# Reading a nanobody's grip on YukD, one mutation at a time

An aspartate on a β-strand gives this site its character: a lone acidic residue whose backbone is free to pair with a binder, set among greasy neighbors. The target is YukD, a protein of the WXG100 secretion system (Wss), here from Lachnobacterium bovis. The binder is a nanobody of 121 residues.

Target sequence: MKIIITITNPTNKVGYDIQIDNKQKISTTLKVCSENLAGLEFADRCKKIRLWDGGRLIPVEKTYDEAQIYSGSKIIVED

Starting nanobody sequence: QVQLQESGGGLVQAGGSLRLSCTYSGQTFSLHVIGWFRQAPGKERETVATIIDDRNPPQYADAVKGRFTISRDNAKDTVYLEMNSLKPEDTAVYYCASFNSLFTLYLLRNWGQGTQVTVSS

Here is the predicted structure of the unmutated complex.
Amino acid sequence: MKIIITITNPTNKVGYDIQIDNKQKISTTLKVCSENLAGLEFADRCKKIRLWDGGRLIPVEKTYDEAQIYSGSKIIVED
Amino acid sequence: QVQLQESGGGLVQAGGSLRLSCTYSGQTFSLHVIGWFRQAPGKERETVATIIDDRNPPQYADAVKGRFTISRDNAKDTVYLEMNSLKPEDTAVYYCASFNSLFTLYLLRNWGQGTQVTVSS
């Protein structure tokens, strides 16, 4: 299933809207981001991401589906 | 890269209908995903609907399912958003935007200027 999320750094100054398959691992997304997106070069070293809403920490080896991340979610990548 | 121009916004009474148009131009050969977004005053921008191609069904935010329809006419280089049964909470600036392929994801690259939709009760 395709979902649209926002990925950002901890200061919320670097925000990207992306469409992805929810069966993709979060770590796969972070690797693409680290290689291609300004301000997210650190992302492939991250072990967890944080949901903006509620602050829940999610291990990056989970898929978006397993983590119950839906369209409209904003995730924070923290080094 | 891709230029996007929205039109069709305006003032409409609750229960009414409106059709937004998004005309795209430029380097469209890599254009895969087009979407409508909206931003109400004091709120963050949210996804309304997206369209890819004939093999993938359009996707809708829960708040607009059954009321809004996104469609694409490549012969006219245009994406439409048909909005029916409009509610005051649909009041927002509506943006057209395009996503380009980037390996395992699609990245939002281009925005239109936006068109205001105001729904009065």

Numbering runs sequentially along each chain, so nanobody positions may differ from standard antibody schemes.

The aspartate is target D17. Nearby, target I4, I18 and I20 offer a greasy strand surface, while V32 and N36 line a helix and Q24 sits in a loop. The nanobody covers them mainly with CDR3, where L105 packs on I18, I20 and V32, and Y106 and L108 pair backbone to backbone with Q19 and D17. No experiment stands behind what follows: structures and binding effects alike are computational predictions.

## 1. T to D at position 104

This mutation in the middle of CDR3 brings a large predicted loss, and the running best remains the starting design. T104 hydrogen-bonds to target Q24 through both its backbone and its side chain, and it rests on T28. With D104, the model no longer places the residue reliably. A likely reason is charge: aspartate brings a negative charge to a spot that held a small, neutral side chain.

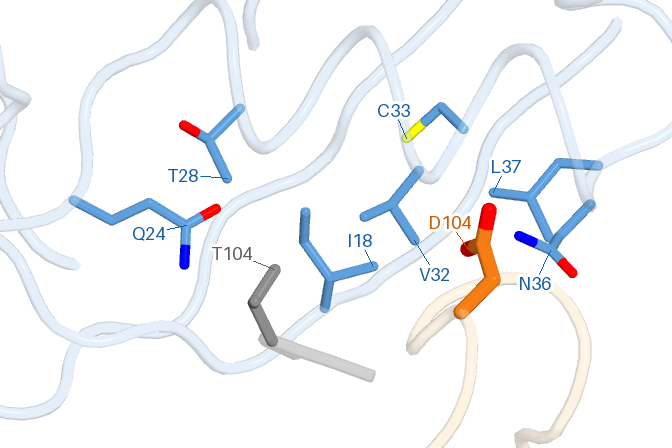
T to D at position 104, laid onto the earlier design's pose, with the old side chain gray, the new one orange and target residues including Q24, T28 and V32 blue. Only one of the repeated predictions is pictured each time, with dashes for its possible hydrogen bonds; a bond that most other predictions lack is treated as absent in the text.

## 2. T to N at position 104 with L to V at position 107

Together, these two CDR3 mutations give a large predicted loss, so the running best is unchanged. T104 holds Q24 and touches T28, while L107 packs on target Y16 and L37. Neither replacement settles into a trustworthy position. Valine is smaller than leucine and may cover Y16 and L37 less well, but the pair can't be split into separate effects.

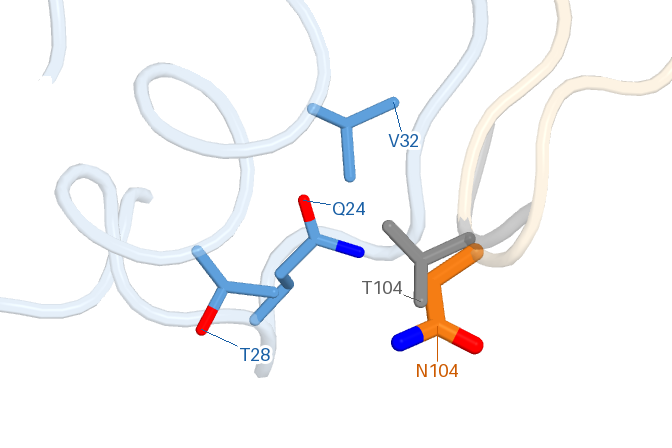
T to N at position 104, shown with target residues Q24, T28 and V32.

## 3. Y to L at position 106 with L to V at position 107

Again the prediction is a large loss for the pair, and neither mutation is kept. In the running best, Y106 pairs with target Q19 backbone to backbone, and its neighbor L107 packs on Y16 and L37. Both new residues are modelled without confidence. Each mutation removes side-chain bulk, which may weaken this stretch of CDR3, though the trial doesn't show which one matters.

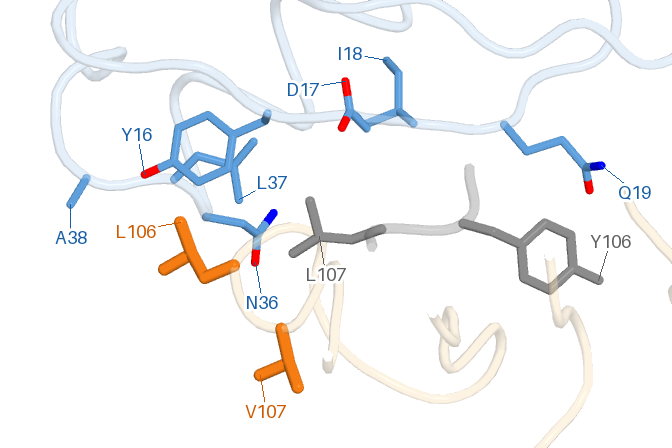
Y to L at position 106 and L to V at position 107, laid onto the earlier design's pose, with target residues including Y16, Q19 and L37.

## 4. L to F at position 102 with T to N at position 104

A large predicted loss follows from this combination, and the starting design stays in place. L102, early in CDR3, lies against target V32 and N36, and T104 bonds to Q24. The model is unsure where either new side chain goes. Phenylalanine is still greasy but is larger and aromatic, so size may be the difficulty at 102; the accompanying asparagine leaves that open.

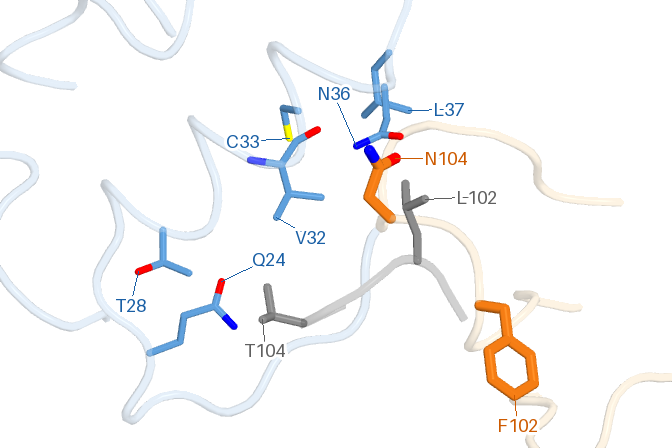
L to F at position 102 and T to N at position 104, laid onto the earlier design's pose, with target residues including Q24, V32 and N36.

## 5. Q to E at position 59 with L to N at position 102

The nanobody suffers a large predicted loss with this pair, which is not carried forward. Q59, in CDR2, packs on target K2, and L102 packs on V32 and N36. Neither replacement has a dependable modelled position. Glutamate's negative charge ought to suit K2, so charge offers no ready explanation. Polar asparagine facing greasy V32 is easier to reconcile with a loss, but the two weren't separated.

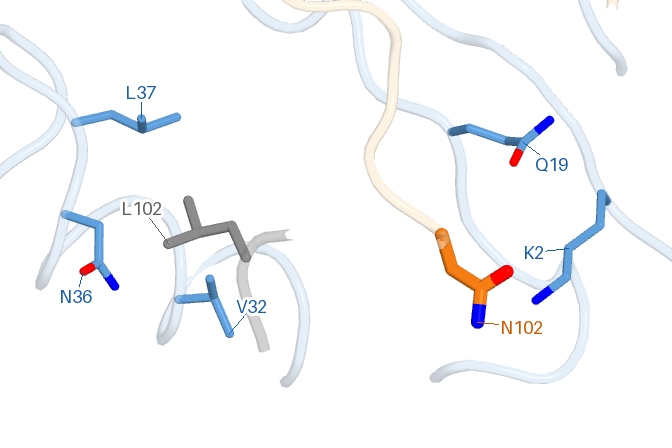
L to N at position 102, laid onto the earlier design's pose, with target residues including K2, V32 and N36.

## 6. F to I at position 99 with F to Q at position 103

Here the prediction is a clear gain, and the nanobody carrying both mutations becomes the running best. F99 had packed on target I4 and I18, and I99 has no lasting contact. F103 had packed on V32 and N36, and Q103 only grazes V32 and E35. Elsewhere, E44 now reaches S71, T47 hydrogen-bonds to Q19 and L108 adds I4, while V33, Q59 and L102 each give up a contact. Perhaps neither position needs a bulky aromatic ring, but the credit belongs to the pair.

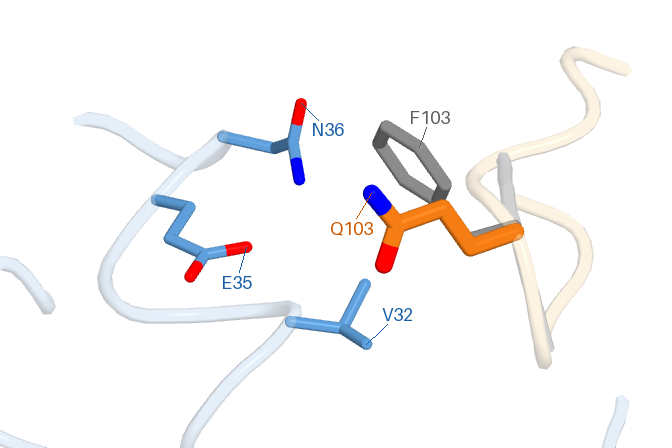
F to Q at position 103, shown with target residues V32, E35 and N36.

## 7. T to Q at position 104 with L to Q at position 105

Two glutamines side by side produce a large predicted loss, leaving the running best as it was. T104 bonds to target Q24 through its backbone and rests on T28; L105 packs on I18 and V32. Neither glutamine is placed with any certainty. At 105, a polar side chain is a poor chemical match for two greasy residues, which may account for part of the loss.

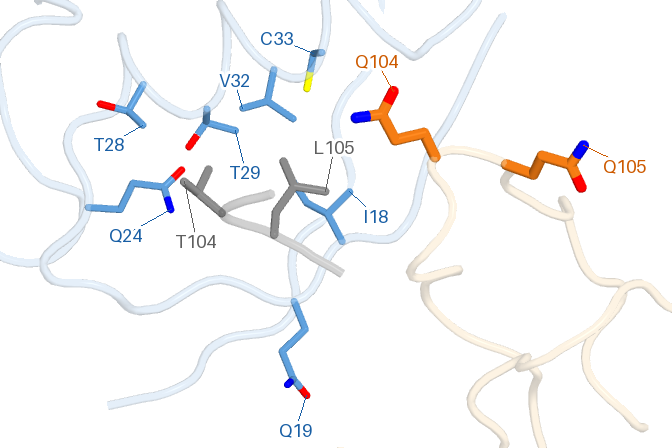
T to Q at position 104 and L to Q at position 105, laid onto the earlier design's pose, with target residues including I18, Q24, T28 and V32.

## 8. L to I at position 105 with L to I at position 108

Predicted binding is essentially level after this double mutation, so the running best is not replaced. I105 keeps L105's contacts with target I18 and V32 and adds I20. I108 keeps the backbone pairing with D17 and its packing there, but loses L108's contact with I4. Isoleucine is as greasy as leucine and equal in size, which fits the small net effect.

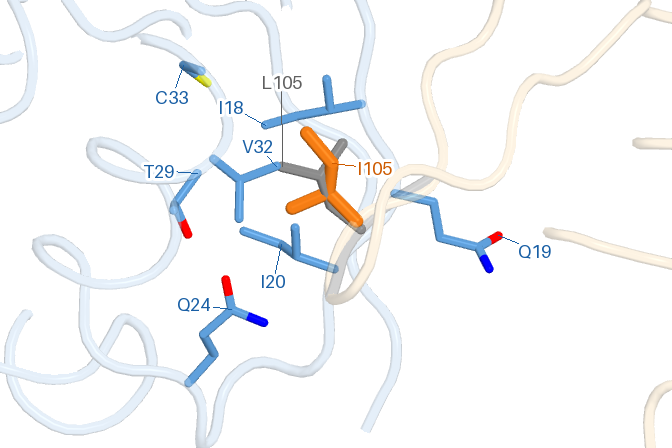
L to I at position 105, shown with target residues including I18, I20 and V32.

## 9. T to H at position 104 with Y to I at position 106

This pair costs the nanobody heavily in the prediction, a large loss, and both mutations are dropped. T104 had its backbone bond to target Q24 and its contact with T28, while Y106 paired with Q19 through the backbone and packed on it. The model gives no reliable placement for H104 or I106. Histidine is much bulkier than threonine, and isoleucine lacks tyrosine's ring and hydroxyl; either change could contribute.

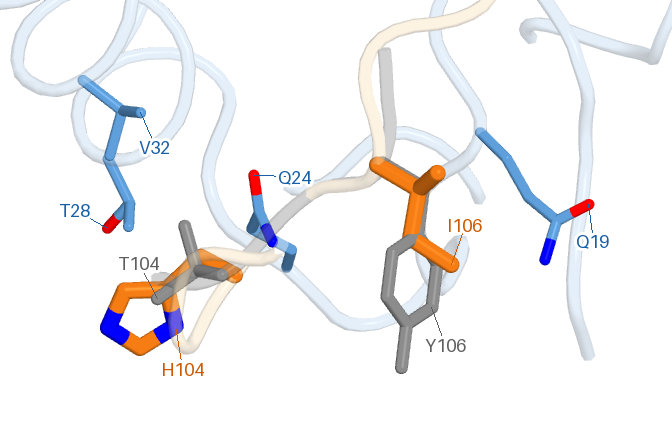
T to H at position 104 and Y to I at position 106, shown with target residues Q19, Q24, T28 and V32.

## 10. N to T at position 100 with L to I at position 105

The result is a clear predicted gain, and both mutations enter the running best. Position 100, near the start of CDR3, has no stable target contact before or after. At 105, isoleucine still packs on target V32 and trades I18 for I20, so the greasy match is preserved. These contacts don't explain the size of the improvement, nor do they say which mutation supplies it.

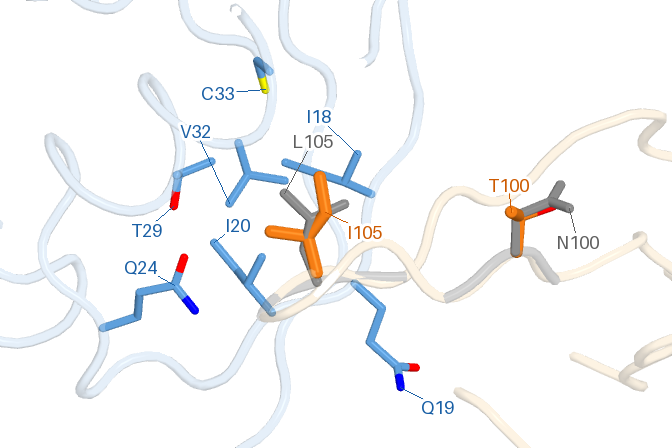
N to T at position 100 and L to I at position 105, shown with target residues including I18, I20 and V32.

## 11. Y to L at position 106

On its own, this mutation causes a large predicted loss, and Y106 stays in the running best. The contacts alone would not suggest it: L106 keeps the backbone pairing with target Q19 and even packs on that residue, while I105 gains I18. Leucine lacks tyrosine's aromatic ring and hydroxyl, so one or both probably matter, in a way the listed contacts don't capture.

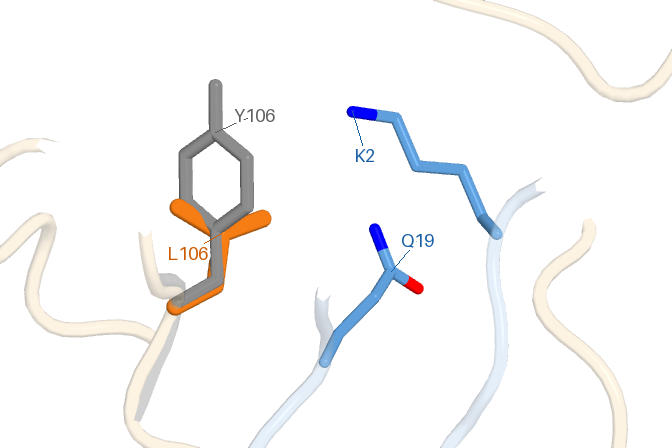
Y to L at position 106, shown with target residues K2 and Q19.

## 12. T to N at position 104 with L to V at position 108

A large predicted loss rules this pair out of the running best. T104 bonds to target Q24 through backbone and side chain, and L108 packs on I4 and D17 while pairing with D17's backbone. Both replacements are left without a confident position. Valine offers less greasy surface than leucine, a possible factor, but asparagine changes at the same time.

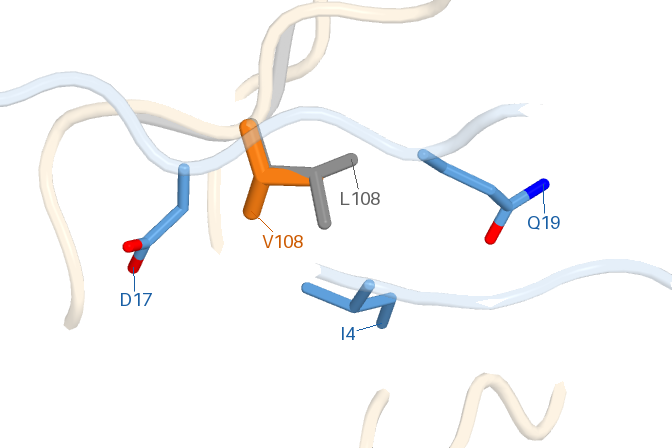
L to V at position 108, shown with target residues I4, D17 and Q19.

## 13. I to R at position 52

For this single CDR2 mutation the prediction is a clear gain, and R52 joins the running best. I52 packed on target K2 in the starting design but has no stable contact in the running best, and R52 makes none either. The only listed change is that framework E44 now touches G72. That is thin evidence for a cause, so the gain remains largely unexplained.

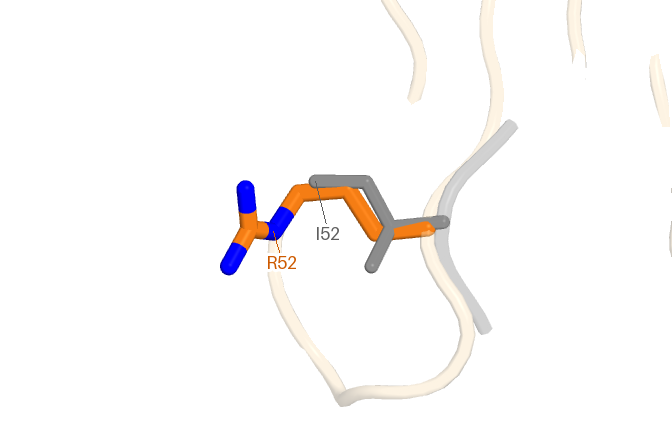
I to R at position 52, with no target residue close enough to be drawn.

## 14. L to V at position 108

Tested alone, this mutation yields a large predicted loss, and L108 is retained. V108 keeps its backbone pairing with target D17 and still packs there, but contact with I4 is gone. E44 also leaves G72 and T104 leaves T28, while Y106 gains packing on Q19. The simplest inference is size: valine is smaller than leucine, whereas the isoleucine of trial 8 is not.

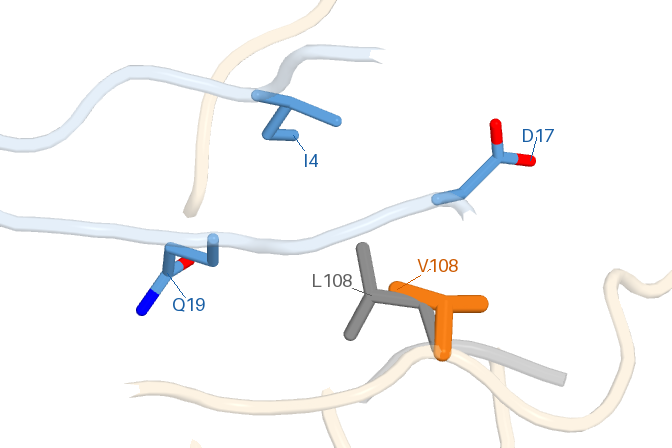
L to V at position 108, shown with target residues I4, D17 and Q19.

## 15. Y to D at position 106 with L to H at position 108

These mutations bring a large predicted loss together, and the running best stands. Y106 and L108 supply the backbone pairings with target Q19 and D17, and L108 also covers I4. With D106 and H108, the model loses confidence in both positions. A charged residue replaces an aromatic one, and a polar ring replaces a greasy chain beside I4; both are plausible burdens.

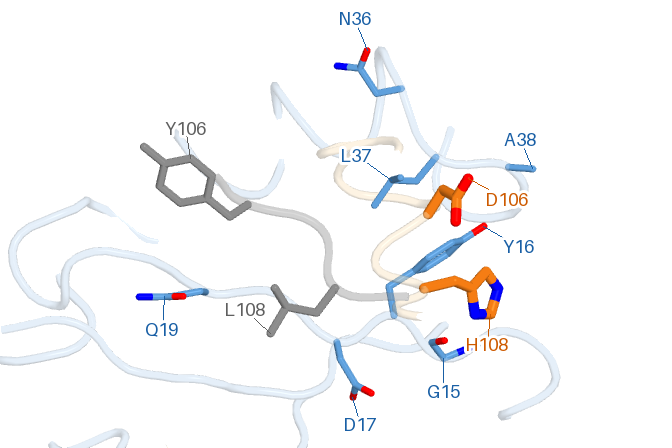
Y to D at position 106 and L to H at position 108, laid onto the earlier design's pose, with target residues including D17, Q19 and L37.

## 16. Q to G at position 103

Predicted binding barely moves, and the running best keeps Q103. That glutamine packs on target V32 and hydrogen-bonds to E35, yet G103, with no side chain to offer, makes no stable contact. The likely inference is that these side-chain contacts contribute little to the predicted binding.

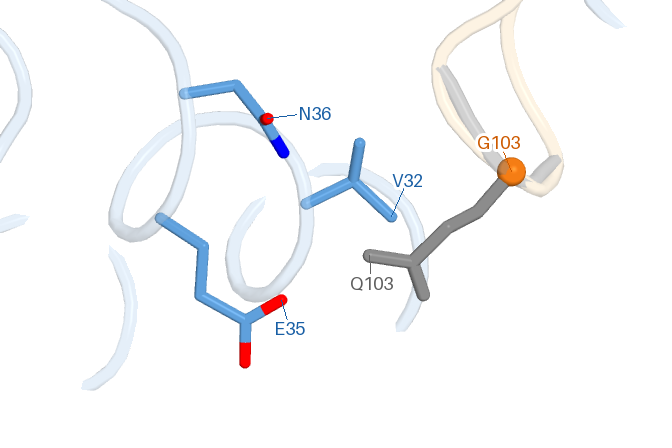
Q to G at position 103, shown with target residues V32, E35 and N36.

## 17. Y to F at position 106 with L to M at position 108

Even this conservative-looking pair gives a large predicted loss and is not adopted. Both backbone pairings survive, F106 packs on target Q19, and M108 touches D17 and Q19. What disappears is L108's contact with I4 and T104's with T28. Phenylalanine differs from tyrosine only by the missing hydroxyl, which may matter, but the methionine prevents a firm conclusion.

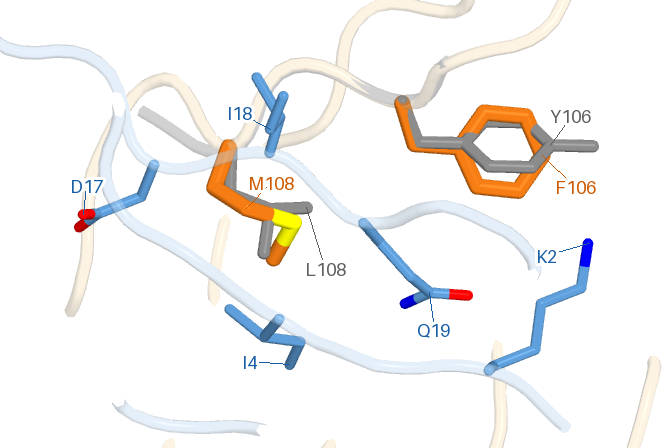
Y to F at position 106 and L to M at position 108, shown with target residues including I4, D17 and Q19.

## The best design and what the target wants

The overall best is the running best from trial 13. It carries I52R, F99I, N100T, F103Q and L105I, and its predicted improvement over the start is large.

Final nanobody sequence: QVQLQESGGGLVQAGGSLRLSCTYSGQTFSLHVIGWFRQAPGKERETVATIRDDRNPPQYADAVKGRFTISRDNAKDTVYLEMNSLKPEDTAVYYCASITSLQTIYLLRNWGQGTQVTVSS

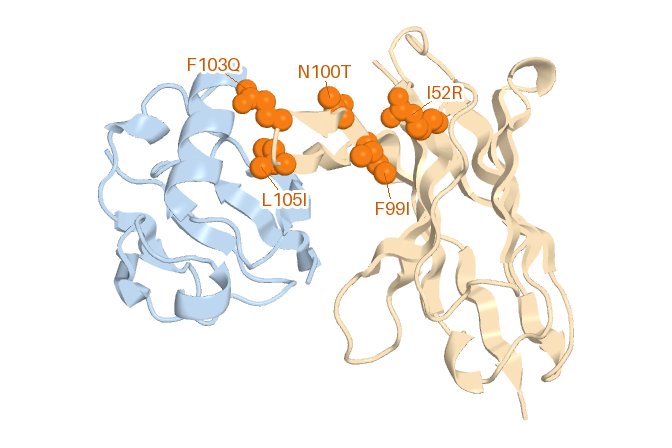
The whole final complex, with the target pale blue, the nanobody pale orange and the side chains that differ from the start shown as orange spheres.

The predictions favor a CDR3 that lies along the target strand, pairing with Q19 and D17 through the backbone at 106 and 108. Pairing isn't enough, however. Position 108 wants a greasy side chain of leucine's size: valine alone loses heavily, while isoleucine holds level alongside L105I. Position 106 favors tyrosine. Leucine alone is costly there, and isoleucine, aspartate and phenylalanine all fail in company.

Position 105 suits leucine or isoleucine against I20 and V32, and polar glutamine is best avoided, though it was tried only beside another mutation. Position 104 favors threonine, small and neutral, next to Q24 and T28. Aspartate alone is harmful; asparagine, glutamine and histidine appear only in losing pairs. Leucine is the cautious choice at 102 and 107, where every alternative also came in a losing pair.

Position 103 is more forgiving, since glutamine and glycine are predicted to do about equally well. Arginine at 52 helps for reasons the contacts don't reveal, and the separate contributions of I99 and T100 remain unknown. For a new binder, the predictions favor protecting the greasy and aromatic residues of the pairing strand first, keeping charge away from 104, and exploring more freely at the edges.